Student: The target is Beta-lactamase HcpA, possibly one domain of it, and the binder is an antibody Fv. Residues are numbered sequentially along each chain.
Target sequence: MYRTGKGIKQDDFKAVKFYQKACDLKSGSGCFNLGIMYRTGKGIKQDDFKAVKFYQKACDLKSGSGCVNLGFMYELARALNKMILKQ
Starting design, HC then LC: VH: QVQLVQSGGGVVQPRRSLRLSCAASGFDFSVKFMHWVRQAPGKGLEWVAVIFAVIGPTYYADSVKGRFTVSRDNSKNTLYLQMNSLRAEDTSVYYCARARLVLIPDGVVHEVGDTWGQGTLVTVSS VL: QPVLTQPPSASGSPGQRVTISCSGSSSYIERLYINWYQQLPGTAPKLLIYSNNKRPSGVPDRFSGSKSGTSASLAISGLQSEDEAVYYCAAIDTNGSLYVVFGGGTKLTVL

Predicted complex (target, then binder):
Amino acid sequence: MYRTGKGIKQDDFKAVKFYQKACDLKSGSGCFNLGIMYRTGKGIKQDDFKAVKFYQKACDLKSGSGCVNLGFMYELARALNKMILKQ
Amino acid sequence: QVQLVQSGGGVVQPRRSLRLSCAASGFDFSVKFMHWVRQAPGKGLEWVAVIFAVIGPTYYADSVKGRFTVSRDNSKNTLYLQMNSLRAEDTSVYYCARARLVLIPDGVVHEVGDTWGQGTLVTVSS
Amino acid sequence: QPVLTQPPSASGSPGQRVTISCSGSSSYIERLYINWYQQLPGTAPKLLIYSNNKRPSGVPDRFSGSKSGTSASLAISGLQSEDEAVYYCAAIDTNGSLYVVFGGGTKLTVL
């Protein structure tokens, strides 16, 4: 497992590849961590839609962290939509 | 203004059922995770269950698995706890609580209750 | 099942500083975020501290939280008679499934 903040971009890139493989093998924690990498843009281009996708896979695979992070993304999306609609 | 108002408690015999209600107002109930937490007389807090808001599982403490069911009706802004096969050890004040989700650098943390209902006493006695 | 351990009681005089500990195994509490709840007599719990050391709006700054290694602490400075309550630490573990644990509670007496 690659350490956050020791951080050359290559270490984050290797972490993303590891989590992609783990998620493909049905690891809930792998899918969750891949979602985190997409949300933060560490080792891969930042993408909230892909973060949600992988949080959903993690939640379907019974990852508590995946389900919690998915719930936050929906809560945030609801709050942003309310702000846009008021303008 | 944020408020959780509970109802449905009472005295009930063992092996019977009871449904608790928790009516929410002052916030968007449909996007909030909700918990049930109980407290036996003179004892500490014990987590019972959580229900997620949009899509996601319910989770239960081992002591209530298979007997209790948490549910919600977002059209009525109401949280429910269906308690079946009640036992004397289920005697408690039951609280509903609104979860708080907090963004930190490497994810989201989940906190049990930033707002709590007033509590509903359930007494299970023969 | 993981356990959070608190002393059953604590005491202090008005104006003093009191700390309440919350401990678990080193690997358990170190990776978790600790919340603190205040329960005044006959009332529902109230969130006092979240994410180890953050105060929600409306909580006086004389309440503070910290976490170091295997232990978390709640500190109450400038102790007042209305601080007499039971204090609970809590954590939610989502590293696998999901479960919530409360400490046993610490009854604070103001002398």
Every structure and every verdict on binding here is computed; nothing was measured. First mutation: HC F52R. F52 sits in CDR-H2 against target C67 and V68. Could F52R cost the binder some of its grip on the target?

Tutor: Yes, the grip is predicted to loosen, by a large margin, so F52 stays. The model finds no pose for R52 that it trusts, so there are no new contacts to read. A likely reason is that arginine brings a charge to a spot beside nonpolar V68.

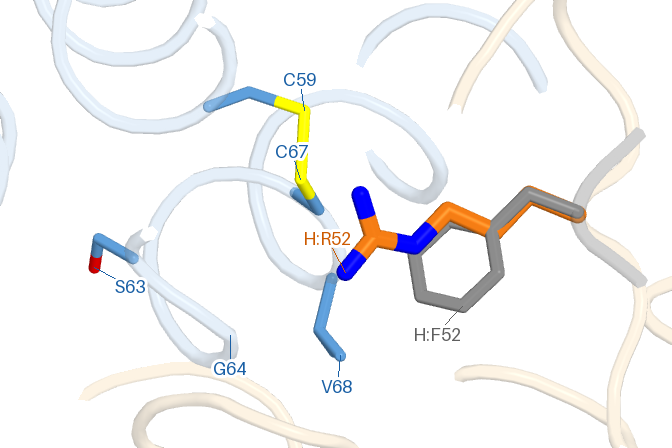
HC F52R laid onto the parent's pose, with the old side chain in gray, the new one in orange and target C59, S63, G64, C67 and V68 in blue. The close-ups each come from a single predicted structure, whose polar contacts are dashed; the discussion ignores those that don't recur across predictions.

Student: Next is HC V54G/G56L/E111P. V54, in CDR-H2, rests against target Y74. G56, in the same loop, and E111, in CDR-H3, have no steady contact. Does this design compromise binding relative to the parent?

Tutor: No, it's a large predicted improvement, and all three mutations carry forward. G54 touches nothing steadily, but L56 now meets target L70 and P111 meets target V68. Two new nonpolar contacts probably help, though the three changes came together and can't be ranked.

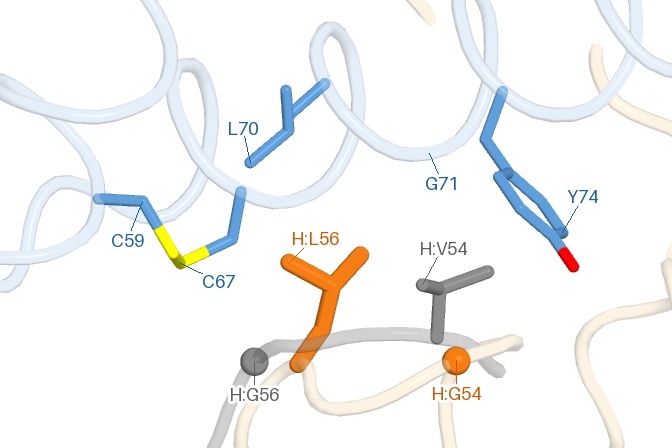
HC G56L and V54G near target C59, C67, L70, G71 and Y74.

Student: From that new parent, take HC L56I/V109S with LC L98S. L56 touches target L70. V109, in CDR-H3, lies against V68, N69 and F72, and its backbone H-bonds to N69. LC L98, in CDR-L3, only grazes G64 and V68. Could this boost the binder's hold on the target?

Tutor: No, the hold is predicted to weaken, and by a lot. The parent stays. I56 still reaches L70 and adds C67, while S109 keeps F72 and N69 but loses V68, and S98 has no steady contact. Serine is more polar than valine or leucine, which may suit this nonpolar patch poorly, but no single change can be blamed.

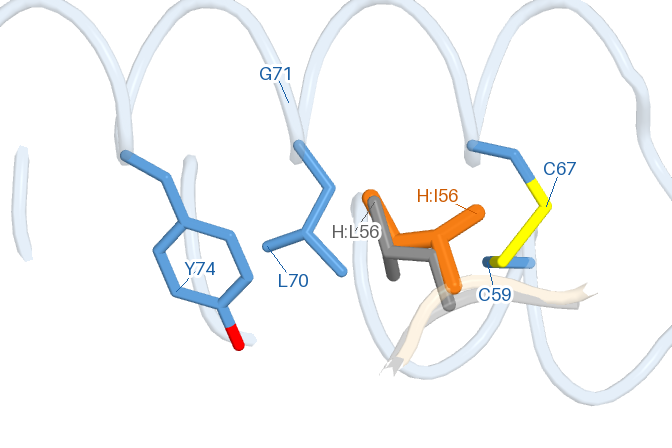
HC L56I near target C59, C67, L70, G71 and Y74.

Student: Now HC K32I/L101K with LC L98D. K32, in CDR-H1, forms a salt bridge with target E75. L101, in CDR-H3, sits against F72 and E75, and LC L98 grazes G64 and V68. Can I order this one without worrying about losing binding?

Tutor: No, binding is predicted to drop sharply, and the parent is kept. The model offers no trustworthy pose for any of the three new residues. One plausible factor is that isoleucine has no charge to pair with E75, but the trial doesn't separate the mutations.

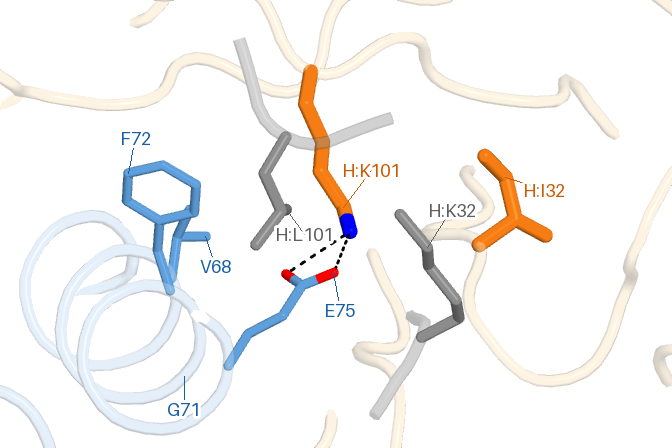
HC L101K and K32I near target V68, G71, F72 and E75.

Student: Compare the HC H110D/LC N95S variant with the parent. H110, in CDR-H3, has only a slight contact with target V68, and N95, in CDR-L3, a slight one with S65. Which binds the target more tightly?

Tutor: The parent does, by prediction, and it remains. D110 has no steady contact, while S95 still brushes S65. Aspartate's charge may be unwelcome near V68, but this pair alone can't say which mutation matters.

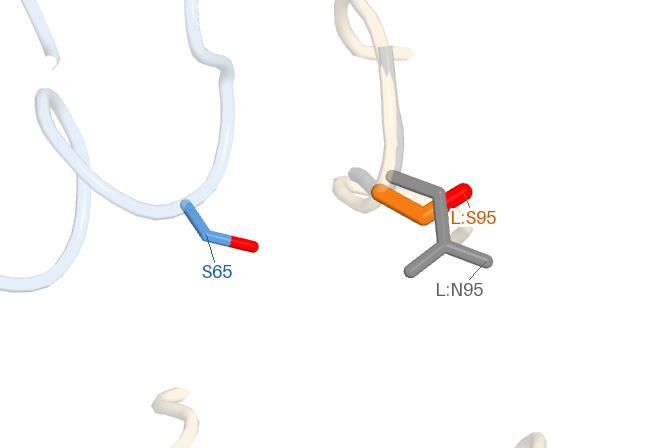
LC N95S near target S65.

Student: Could HC L101I/V109A with LC L98S cost the binder some of its grip? L101 touches target F72 and E75, V109 touches V68, N69 and F72 with its backbone H-bond to N69, and L98 grazes G64 and V68.

Tutor: Yes, the predicted grip loosens greatly, so the parent stands. I101 keeps F72 but not E75. A109 keeps N69 and F72 but not V68, and S98 holds nothing steadily. The smaller alanine may simply fill less space, though the loss belongs to the set.

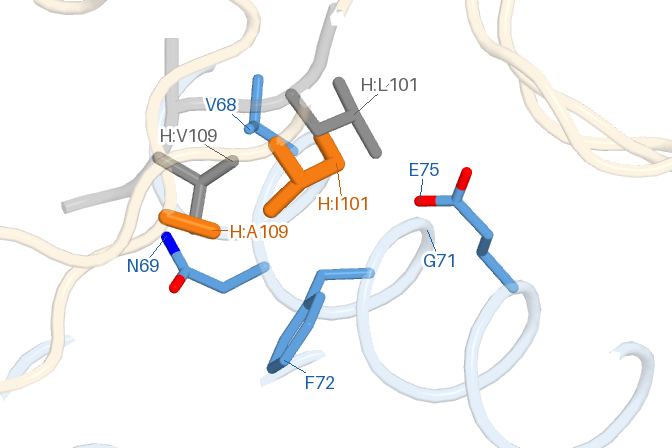
HC V109A and L101I near target V68, N69, G71, F72 and E75.

Student: What about going larger, with HC P57V/V109M and LC S97D? P57, in CDR-H2, sits against target C59 and C67. V109 has the contacts we just listed, and S97, in CDR-L3, grazes K62 and G64. Does this compromise binding relative to the parent?

Tutor: No, it's predicted to match the parent, which is kept. V57 has a weaker touch on C59 and C67, M109 keeps N69 and F72 but not V68, and D97 grazes K62 only. Methionine is still nonpolar, which may be why position 109 accepts it here.

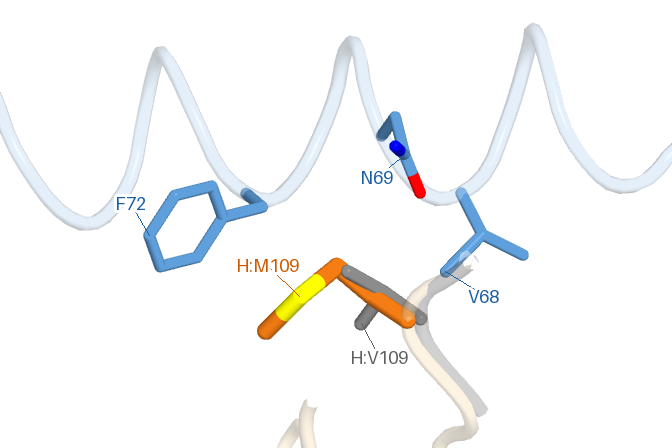
HC V109M near target V68, N69 and F72.

Student: Then HC H110D by itself. H110 still has just that slight contact with target V68. Could the change boost binding?

Tutor: No, binding is predicted to fall, and the drop is large. The parent stays. D110 has no steady contact with the target. With no other mutation present, the predicted loss can be put down to aspartate, perhaps because a negative charge sits badly near nonpolar V68.

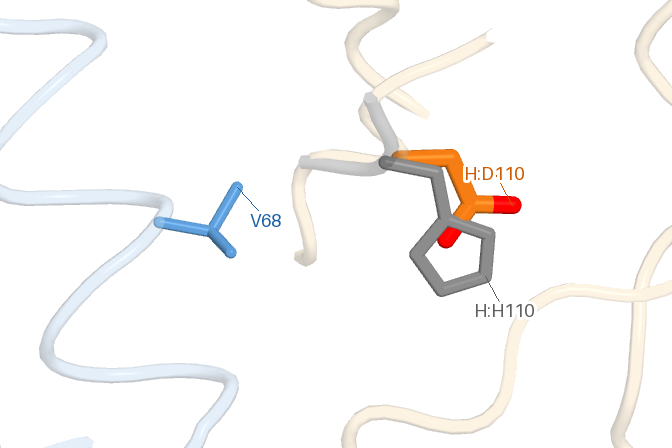
HC H110D near target V68.

Student: HC I104E also puts in an acid, in CDR-H3, where I104 has no steady contact with the target. Can I order it without worrying about losing binding?

Tutor: Yes, binding is predicted to improve, and E104 joins the parent. E104 doesn't touch the target steadily either. Nearby, HC L103 gains contact with target F72, but the contacts don't really explain the gain.

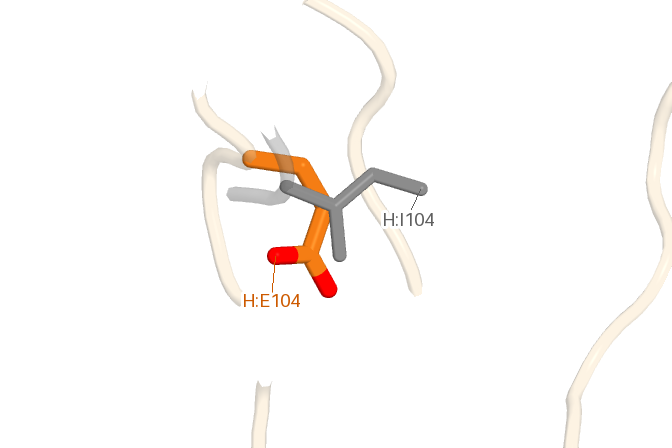
HC I104E, with no target residue close enough to be drawn.

Student: In this new parent, HC L103 rests against target R39 and F72, and LC S97 grazes K62 and G64. Compare the HC L103F/LC S97L variant with the parent: which binds more tightly?

Tutor: The parent, by a wide predicted margin, so it is retained. Neither F103 nor L97 gets a pose the model trusts. Both new side chains are bulkier, and there may be no room for them, but the two can't be told apart.

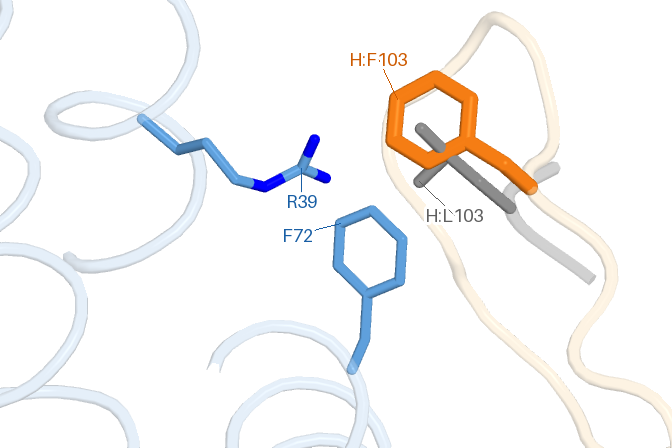
HC L103F near target R39 and F72.

Student: Try smaller, then: HC L103V/P111D. L103 touches target R39 and F72, and P111 sits against V68. Could this cost the binder some of its grip?

Tutor: Yes, a large loss is predicted, and the parent stays. V103 keeps F72 but loses R39, while D111 still lies against V68. A charged aspartate is probably a poor partner for valine, though the shorter side chain at 103 could matter as well.

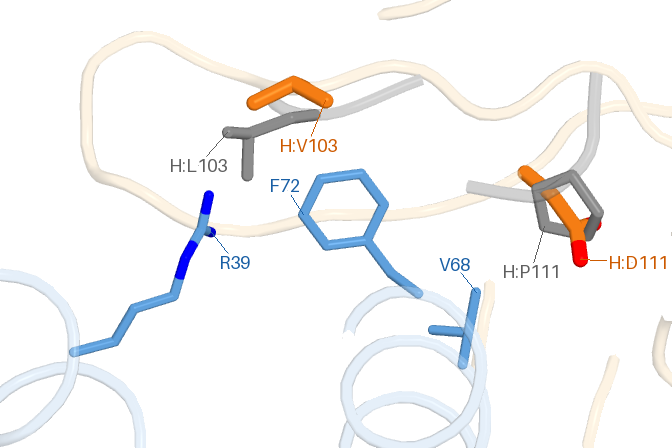
HC L103V and P111D near target R39, V68 and F72.

Student: HC L103Y with LC G96Y/L98Y brings in three tyrosines. L103 has the same contacts as before, LC G96 shares a backbone-to-backbone H-bond with target G64, and L98 grazes V68. Does this compromise binding?

Tutor: Yes, severely, by prediction, and the parent is unchanged. None of the tyrosines has a reliable modelled pose. Three large rings may be too much bulk for the space, but which one does the harm is unknown.

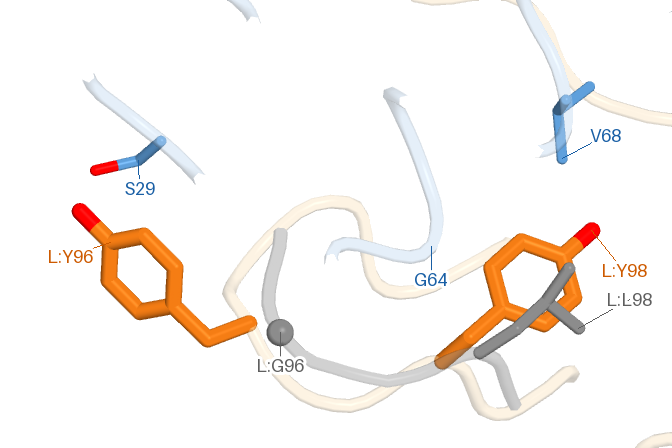
LC G96Y and L98Y laid onto the parent's pose, near target S29, G64 and V68.

Student: Next, HC V31I/F33H/P57K. In CDR-H1, V31 touches target R78 and F33 touches V68 and G71. P57 sits against C59 and C67. Could this boost binding?

Tutor: No, binding is predicted to weaken by a large margin, and the parent is kept. I31 still meets R78, H33 keeps G71 but loses V68, and K57 stays on C67 while coming close to target K62. Two positive charges near each other should repel, which may be part of the problem.

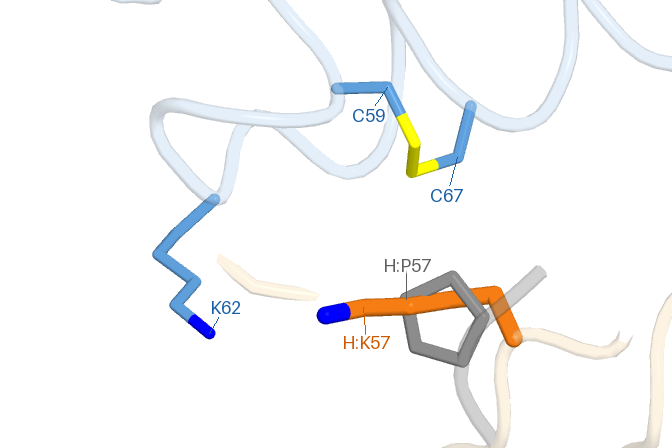
HC P57K near target C59, K62 and C67.

Student: Can I order HC K32H/L56R with LC T94R without worrying? K32 has its salt bridge with target E75, and L56 touches L70. T94, in CDR-L3, lies against G64 and S65 and H-bonds to S65 through both backbone and side chain.

Tutor: No, binding is predicted to drop steeply, so the parent remains. No trustworthy pose emerges for the three replacements. Arginine at 56 would set a charge where leucine met leucine, a likely mismatch, but the trial doesn't isolate it.

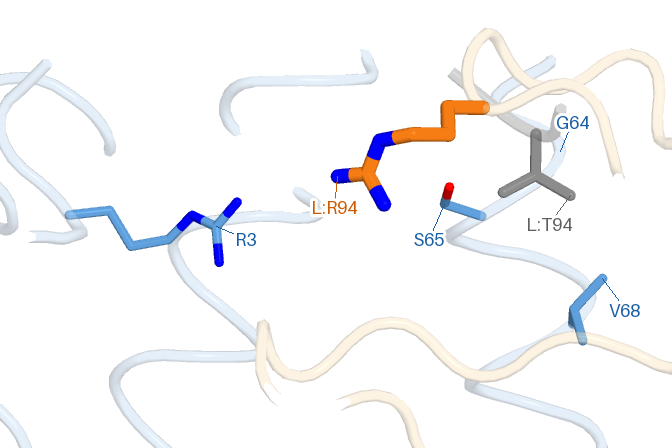
LC T94R laid onto the parent's pose, near target R3, G64, S65 and V68.

Student: Back to position 52, with HC F52N/P111G. F52 touches target C67 and V68, and P111 touches V68. Which is predicted to bind more tightly, this variant or the parent?

Tutor: The parent, with a large predicted gap, and it stays. N52 just brushes C67, and G111 has no steady contact. Both changes give up nonpolar contact with V68, which may hurt, but their shares can't be separated.

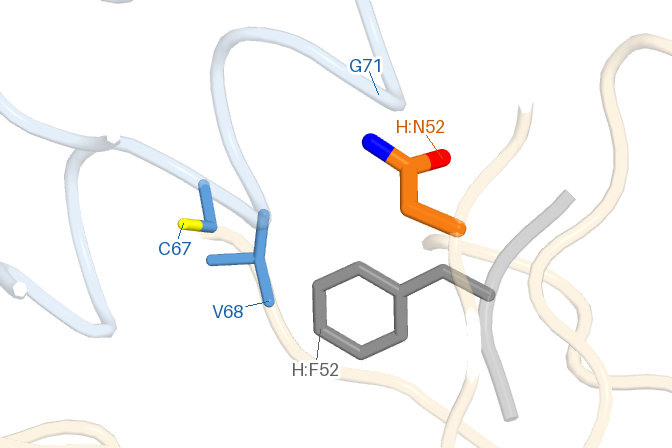
HC F52N near target C67, V68 and G71.

Student: HC D28M/S30T with LC G96F is next. In CDR-H1, D28 makes salt bridges with target R78 and K82, and S30 H-bonds to R78. LC G96 has its backbone H-bond with G64. Could this cost the binder some of its grip?

Tutor: Yes, a large loss is predicted, and the parent holds. M28 lies against A79 and K82, T30 H-bonds to K82, and F96 merely skims K62, without the G64 bond. Methionine can't replace aspartate's charge, a plausible contributor among three changes.

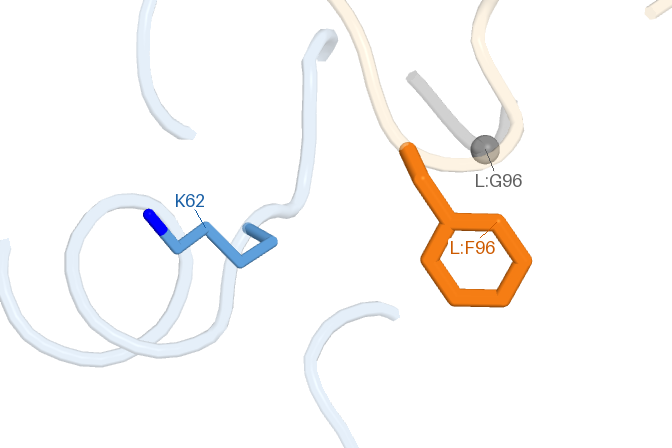
LC G96F near target K62.

Student: Now HC F52G with LC N95S. F52 touches target C67 and V68, and N95 grazes S65. Does this compromise binding relative to the parent?

Tutor: No, it's a predicted improvement, and both mutations carry forward. G52 makes no steady contact, S95 still grazes S65, and LC S97 gains a backbone-to-backbone H-bond with G64. That bond may help, but the contacts don't show which mutation deserves credit.

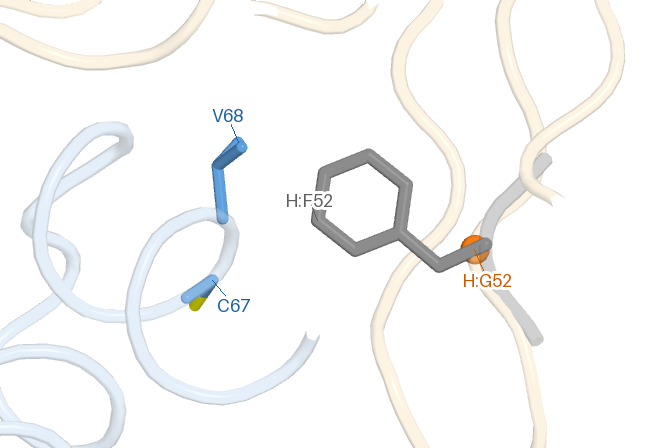
HC F52G near target C67 and V68.

Student: With those two in the parent, consider HC H110F. H110 still only grazes target V68. Could phenylalanine boost binding?

Tutor: No, binding is predicted to stay level, and the parent is kept. F110 grazes V68 just as histidine does. An uncharged aromatic ring is apparently tolerated here, where aspartate was not.

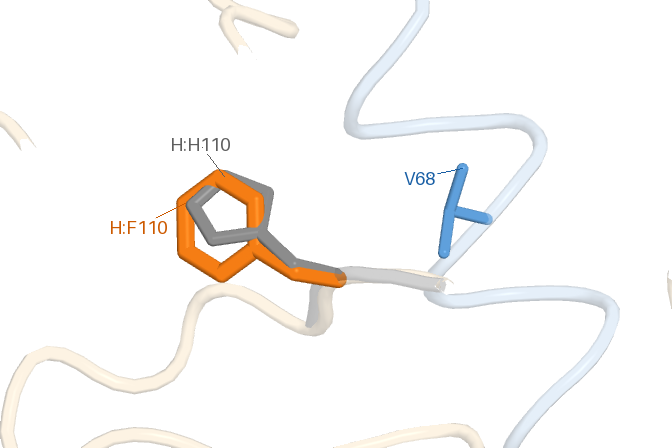
HC H110F near target V68.

Student: So which design is the overall best?

Tutor: The parent from the F52G/N95S step, predicted to bind far better than the start. It carries HC F52G/V54G/G56L/I104E/E111P and LC N95S.
Best design, HC then LC: VH: QVQLVQSGGGVVQPRRSLRLSCAASGFDFSVKFMHWVRQAPGKGLEWVAVIGAGILPTYYADSVKGRFTVSRDNSKNTLYLQMNSLRAEDTSVYYCARARLVLEPDGVVHPVGDTWGQGTLVTVSS VL: QPVLTQPPSASGSPGQRVTISCSGSSSYIERLYINWYQQLPGTAPKLLIYSNNKRPSGVPDRFSGSKSGTSASLAISGLQSEDEAVYYCAAIDTSGSLYVVFGGGTKLTVL

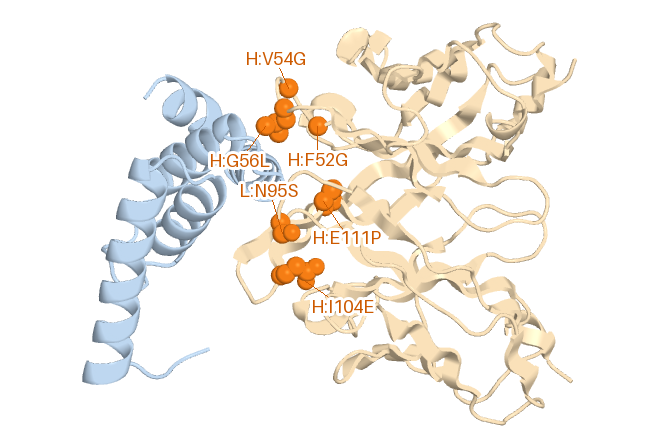
The whole final complex, with the target in pale blue, the binder in pale orange and the side chains that differ from the start as orange spheres.

Student: What does this target want from a binder?

Tutor: The predictions favor a nonpolar HC surface over the target's F32, V68, L70 and F72. Leucine suits HC 56, 101 and 103, and proline suits 111; every replacement tried there lost, though always alongside other mutations. HC 109 seems to want a nonpolar side chain of some size: valine works and methionine held level, while the sets with serine or alanine lost.

Around that patch, charge should be matched. HC D28 pairs with target R78 and HC K32 with E75, and the sets that removed either one lost. On LC, T94 and G96 hold target S65 and G64, largely through backbone H-bonds, and the sets that put bulkier residues there did badly.

The clearest warnings come from single mutations: the predictions favor avoiding arginine at HC 52 and aspartate at HC 110. Yet F52 doesn't look essential, since glycine there was part of a winning pair. Nor is every acid harmful, as E104 is predicted to help without touching the target. A lost contact is a clue, not a verdict.